Biochemist: The binder covers a surface where helices meet an exposed loop on the target, a HEPN domain protein from the Terrabacteria group.

The target sequence is MGEQYRGFLYAAYKDKLTVEALLPDAETHSESIAFHSQQMAEKVMKEVFVQNAVVPPKTHAVDDLLAAASEKGWVKASSEAVQAAHSLSMHAVVARYAECPDITRGEALQAVAHANVIADMVGASGYDVVRIESDIHLLRQEGDASKPDSDSDPKGSCGV

The starting minibinder is ISETFRFMADLLWESDDYGQEDFDNFQRFFESKGGQLSIEDPEFLAFLQENFPPFLEIVIERFQ

Co-folded model of the target and the binder:
Amino acid sequence: MGEQYRGFLYAAYKDKLTVEALLPDAETHSESIAFHSQQMAEKVMKEVFVQNAVVPPKTHAVDDLLAAASEKGWVKASSEAVQAAHSLSMHAVVARYAECPDITRGEALQAVAHANVIADMVGASGYDVVRIESDIHLLRQEGDASKPDSDSDPKGSCGV
Amino acid sequence: ISETFRFMADLLWESDDYGQEDFDNFQRFFESKGGQLSIEDPEFLAFLQENFPPFLEIVIERFQ
Repeated sequence: MGEQYRGFLYAAYKDKLTVEALLPDAETHSESIAFHSQQMAEKVMKEVFVQNAVVPPKTHAVDDLLAAASEKGWVKASSEAVQAAHSLSMHAVVARYAECPDITRGEALQAVAHANVIADMVGASGYDVVRIESDIHLLRQEGDASKPDSDSDPKGSCGV
Repeated sequence: ISETFRFMADLLWESDDYGQEDFDNFQRFFESKGGQLSIEDPEFLAFLQENFPPFLEIVIERFQ
């Protein structure tokens, strides 16, 4: 496992693992997959703030976090990333209420893809990130090999 | 990145009792300390007691 992820990145890593465990039965778990995909992206974005020694804004909206981080010049937000952040922010709203509207398997997989767009953008900007392995074939192979992916490598000294 | 700063950020975000104004207050204090926080600093402990009393013992326990 190497140096442990700390703080928001560790929490994002747990969301990644949850989604990956549920993906083989995405139809049954579509709401949970979408929720945890949004949570992973939110926490990846919050880690950007912490890495810049700034307390993240008090929001669950990935699009608000992206806008704030982009304004600071910490990340370069493509139109694809902006769209992904807007889509994911809708899932954060749903997660605040006990009633979840049904979402399709396709919508859940879209949330996974959008979360990975955010993670890939943050990674391209030079930050440690986690991302969801969404190919079920590879997930079975990863389960057999049983180690964290290199794109989730932990930080240096004292777990940072 | 200060480990104590990271821990404070987690506590602030996970708490329902604090809002953006409290986050800004902590940010200003952190910057006034040159980006370094230590439980050995009496000024930091006093800041926690005055502004975030539930965090004081949690932070001391984590880093002592």

How do they fit together?

Structural biologist: The target's helices present F8, K46, E47, V50 and Q51, and its loop runs from A53 to K58. The binder lies against this patch mainly through its first two helices. All the structures and binding changes here come from calculation rather than experiment.

Biochemist: The first round substitutes T4I and E21A in the binder. What happens?

Structural biologist: Computed binding goes up, and this becomes the current lead. These positions, in helices 1 and 2, make no lasting target contact before or after, so contacts don't explain the gain. Both new residues may suit a helix better, but their effects can't be separated.

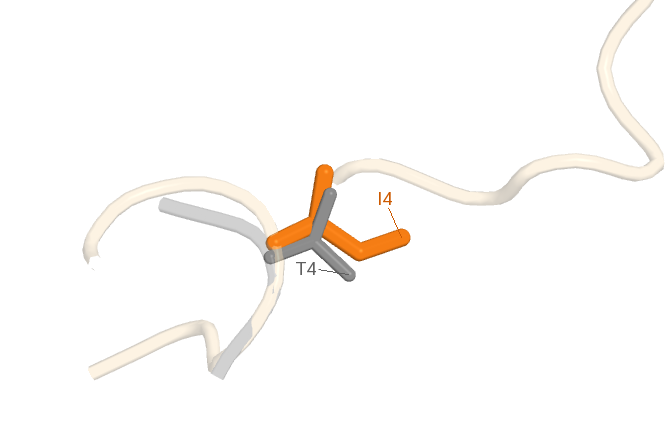
T4I, with no target residue near enough to draw; close-ups show old side chains in gray, new ones in orange and target residues in blue. Each close-up shows one of several predicted models, with close polar atoms joined by dashes; the text goes by what most predictions agree on, which may be fewer bonds.

Biochemist: What about F5W with F30L?

Structural biologist: Computed binding goes down sharply. In the current lead, F5 in helix 1 rests against the target's V50, A53, V54 and V55, while F30 in helix 2 covers A53. The variant has no reliable placement. Tryptophan may crowd that hydrophobic patch, or leucine may cover too little of it.

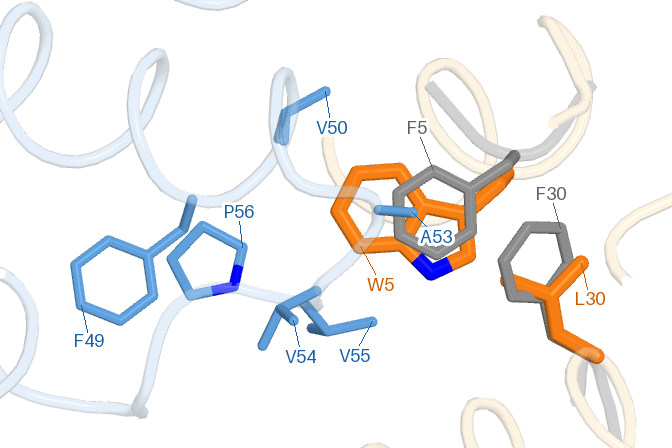
F5W and F30L, laid onto the earlier pose, near the target's V50, A53, V54 and V55.

Biochemist: And W13Y, in helix 1?

Structural biologist: It sends computed binding far down. W13 touches the target's F8, K46 and P56 through T59, and hydrogen-bonds to the P56 backbone. Tyrosine loses T59 and that bond, but forms others with K46, K58 and the P57 backbone. The contacts don't readily explain so large a drop.

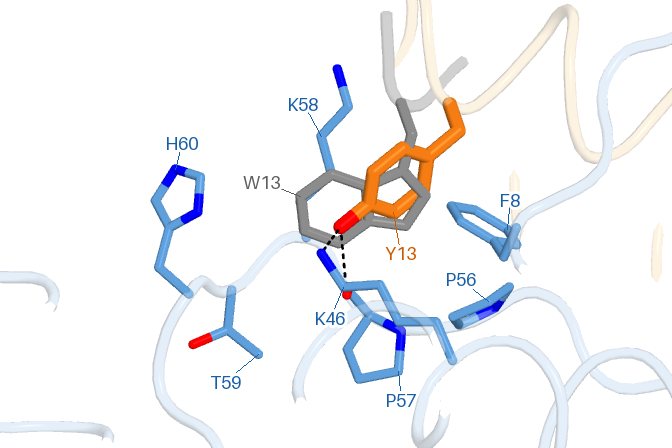
W13Y beside the target's F8, K46 and P56 through H60.

Biochemist: How do F23K and Q27W fare in helix 2?

Structural biologist: Computed binding goes down steeply. F23 lies on the target's V55 and K58, and Q27 hydrogen-bonds to the backbone of A53 and V55. No dependable pose remains. Lysine would bring positive charge near K58, and tryptophan lacks glutamine's amide, so either could be responsible.

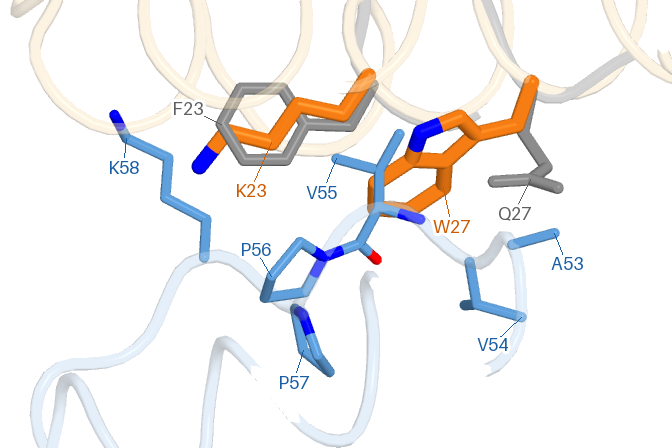
F23K and Q27W, laid onto the earlier pose, along the target's A53 through K58.

Biochemist: Next come I1E and Y18E.

Structural biologist: With those, computed binding goes a long way down. The terminal I1 touches the target's Q51 and A53, while Y18, in a loop, bonds to the target's K58 through its own backbone. The variant's position is uncertain. Glutamate could keep a backbone bond, so lost hydrophobic packing or added negative charge may be the cause.

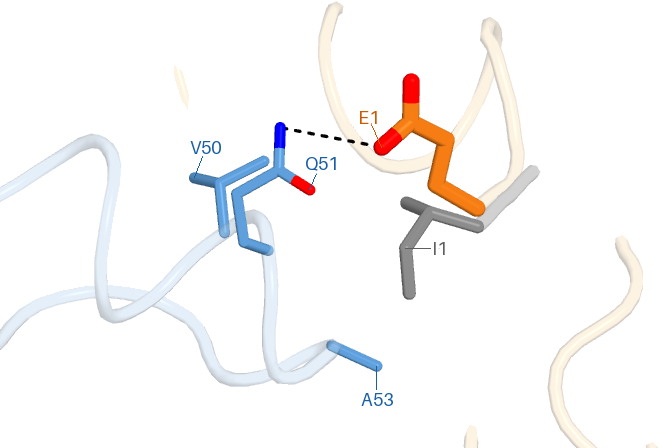
I1E near the target's V50, Q51 and A53.

Biochemist: What do F5D and R6L do?

Structural biologist: Computed binding goes down heavily, leaving no trustworthy pose. The binder's R6, in helix 1, forms a salt bridge with the target's E47 and leans on Y5 and V50. Leucine can't make that bridge, and aspartate puts a charge where F5 meets nonpolar side chains. Both plausibly hurt.

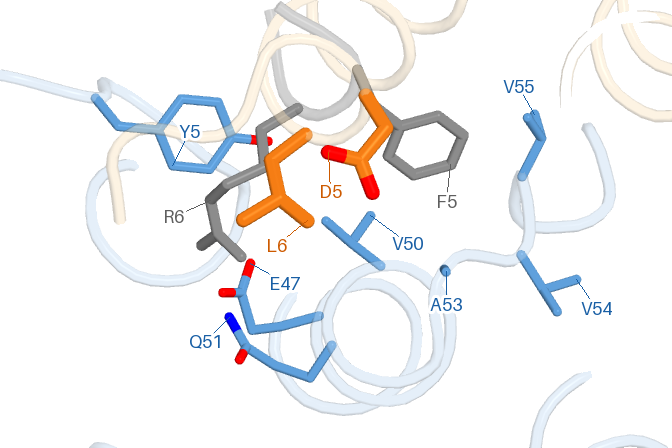
F5D and R6L facing the target's Y5, E47, V50 and A53 through V55.

Biochemist: And D10E, also in helix 1?

Structural biologist: Computed binding goes up, so D10E joins the current lead. Both residues touch the target's G7, and no new contact accounts for the gain. Glutamate keeps the charge and generally favors helices more than aspartate does, which may help.

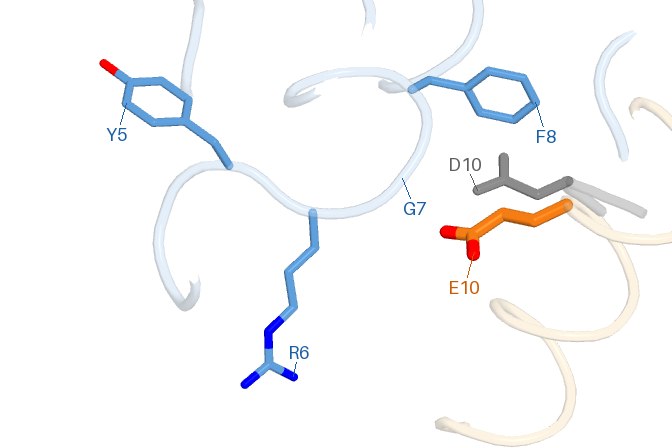
D10E beside the target's Y5 through F8.

Biochemist: What happens when W13Y is paired with P42E?

Structural biologist: Computed binding goes down. Tyrosine touches the target's F8, K43 and K46 but gives up tryptophan's hold on P56 through T59. The binder's L12 also leaves the target's V55, although S15 gains a backbone bond to K58. Position 42, in helix 3, has no stable contact either way. Weaker loop packing is a plausible cause, though P42E may contribute.

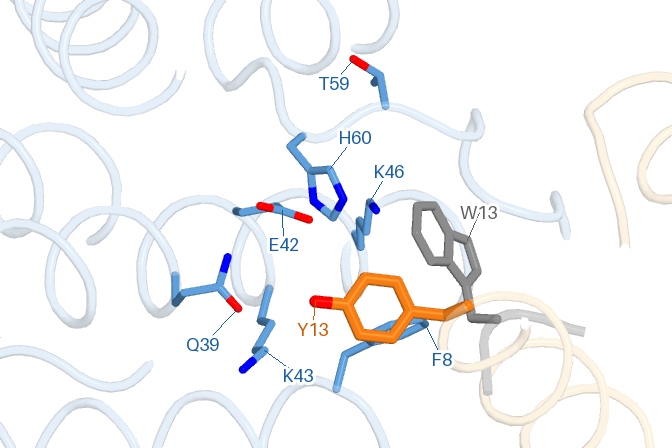
W13Y near the target's F8, K43, K46, T59 and H60.

Biochemist: How about L12K and Q20H?

Structural biologist: Here computed binding goes down. Lysine in helix 1 loses leucine's contact with the target's V55. Histidine in helix 2 touches the target's K58 but lacks glutamine's bond to its backbone. Nearby, W13 loses the target's F8, K46 and P56 backbone bond. The binder's A9 reaches V55 and its E10 reaches F8, but E10 also nears the like-charged E47. The shifted fit seems less favorable.

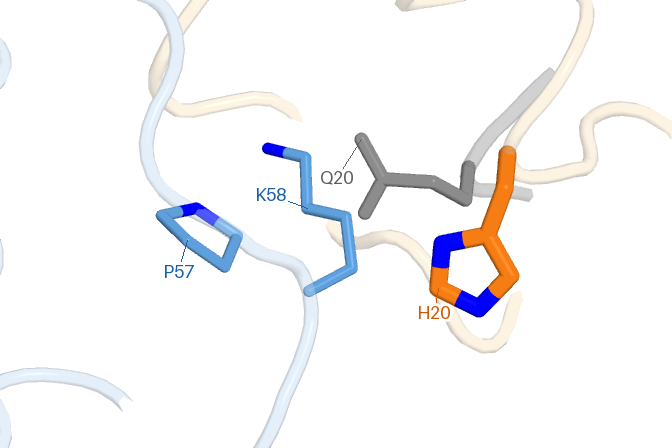
Q20H next to the target's P57 and K58.

Biochemist: Then R6W with A9M?

Structural biologist: Computed binding goes down by a wide margin, and the binder can't be placed reliably. Tryptophan can't replace the salt bridge from the binder's R6 to the target's E47. A9, in helix 1, only grazes the target's F8 and V50, but methionine may be too long for the gap.

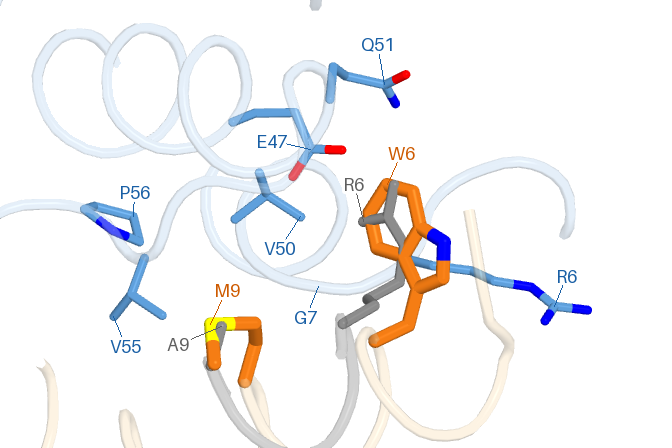
R6W and A9M near the target's E47, V50, Q51 and V55.

Biochemist: What comes of E10H and Q27W?

Structural biologist: Again computed binding goes far down, without a settled pose. The substitutions replace the glutamate touching the target's G7 and the amide bonded to its A53 and V55 backbone. Q27W is common to two large drops, which makes it a suspect, though it has a partner each time.

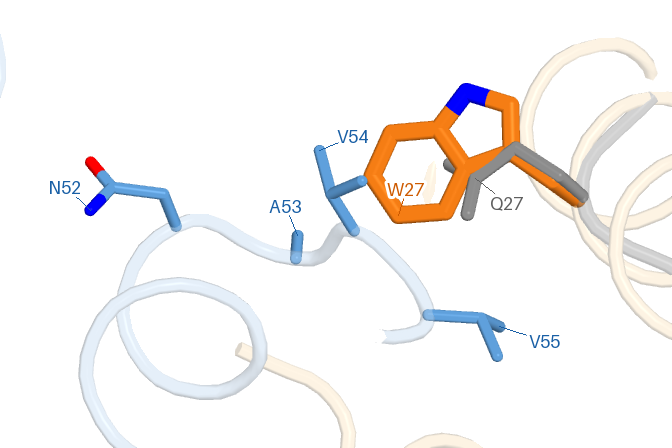
Q27W, laid onto the earlier pose, by the target's N52 through V55.

Biochemist: And A9V together with W13Y?

Structural biologist: Computed binding goes up, and both enter the current lead. Valine packs against the target's F8 and V55, where alanine barely reaches F8 and V50. Tyrosine keeps F8, K46 and P56 and hydrogen-bonds to the backbone of P56 and P57. It gives up packing on P57 through T59, while the binder's E10 leaves G7 and its L12 leaves V55.

Since W13Y appears in two drops without valine, I infer that its effect depends on its neighbors. Valine may fill a gap and help seat the smaller ring, but A9V is never tested alone.

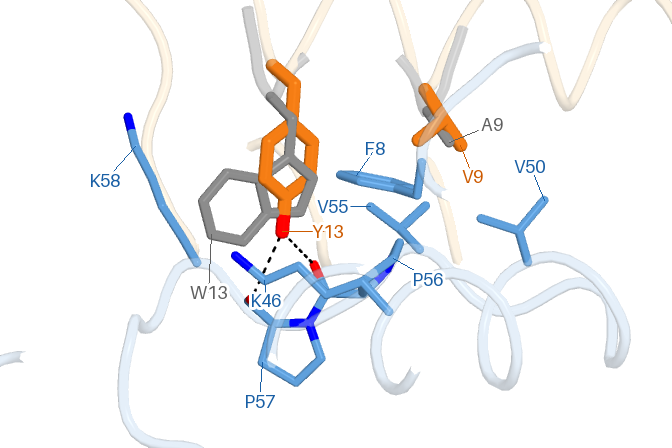
A9V and W13Y against the target's F8, K46, V55, P56 and P57.

Biochemist: What follows from S2D and F7Y?

Structural biologist: Computed binding holds about steady, so the current lead stays. Neither position 2, near the terminus, nor position 7, in helix 1, keeps contact with the target before or after. The added charge and hydroxyl presumably have nothing there to engage.

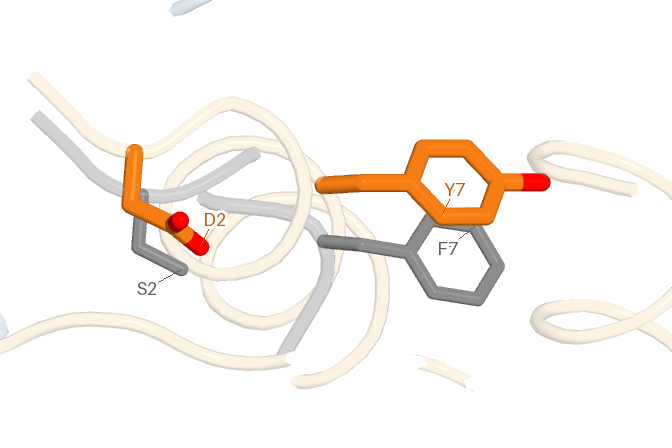
S2D and F7Y, with no target residue close enough to draw.

Biochemist: And F7Y with E57Q?

Structural biologist: Computed binding is essentially unchanged, and neither is kept. The binder's position 57, in helix 4, also lacks a persistent target contact with either residue, so removing its charge seems to matter little.

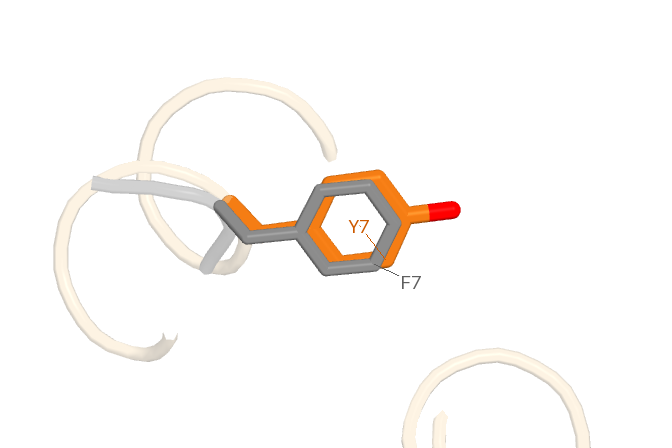
F7Y, with no target residue within drawing range.

Biochemist: What does Q27Y do alone?

Structural biologist: Computed binding goes down drastically, and no credible pose emerges. This isolates position 27. Glutamine's slim amide can both donate and accept hydrogen bonds along the target's A53 and V55 backbone. A bulky ring probably can't reproduce that fit, which also agrees with both Q27W results.

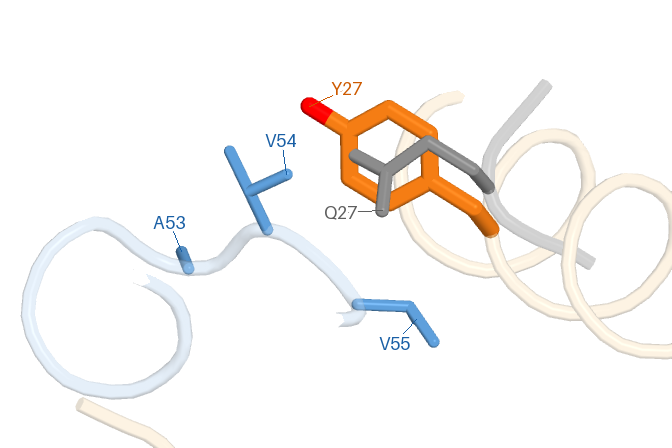
Q27Y beside the target's A53, V54 and V55.

Biochemist: How about F5Y and F23W?

Structural biologist: Computed binding goes well down, a large loss with no convincing placement. Both phenylalanines contact the target's V55. Tyrosine may bury a hydroxyl in the nonpolar patch, and tryptophan may crowd V55 and K58. Simply staying aromatic at both positions isn't enough.

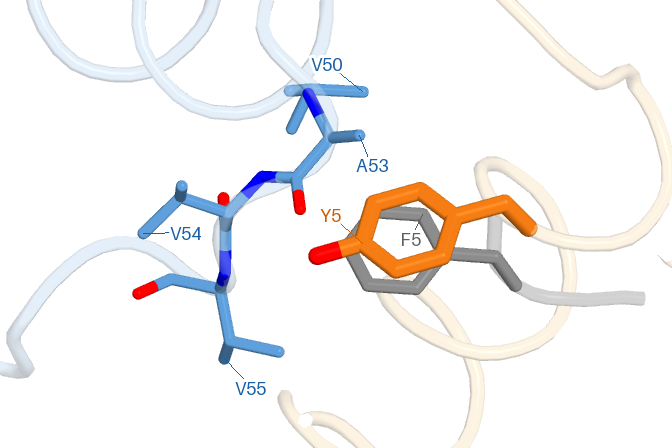
F5Y near the target's V50, A53, V54 and V55.

Biochemist: Which design comes out best overall?

Structural biologist: The one carrying T4I, A9V, D10E, W13Y and E21A. Its computed binding is far above the start's, and its interface is predicted with confidence.

Its sequence is ISEIFRFMVELLYESDDYGQADFDNFQRFFESKGGQLSIEDPEFLAFLQENFPPFLEIVIERFQ

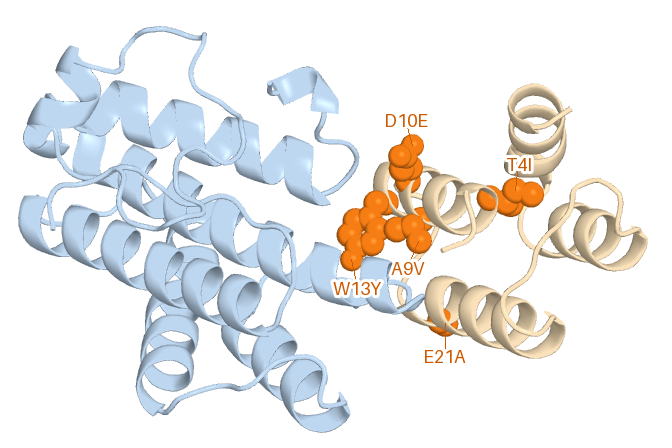
The final complex, with the target pale blue, the binder pale orange and side chains that differ from the start as orange spheres.

Biochemist: So what does this target want from a binder?

Structural biologist: The predictions favor hydrophobic cover around the target's V50, A53 and V55, supplied by the binder's F5, F23, F26 and F30, with a compact valine at 9 against F8 and V55. They favor hydrogen bonds to the loop's backbone: glutamine at 27 for A53 and V55, glutamine at 20 for K58, and tyrosine at 13, when paired with V9, for P56 and P57. The binder's R6 pairs with the target's E47, its Y18 backbone holds K58, and glutamate is preferred over aspartate at 10.

They argue against aromatic rings at 27. With less certainty, because those substitutions come in pairs, they also discourage losing the arginine at 6, enlarging the rings at 5 and 23, or putting charges at hydrophobic contacts.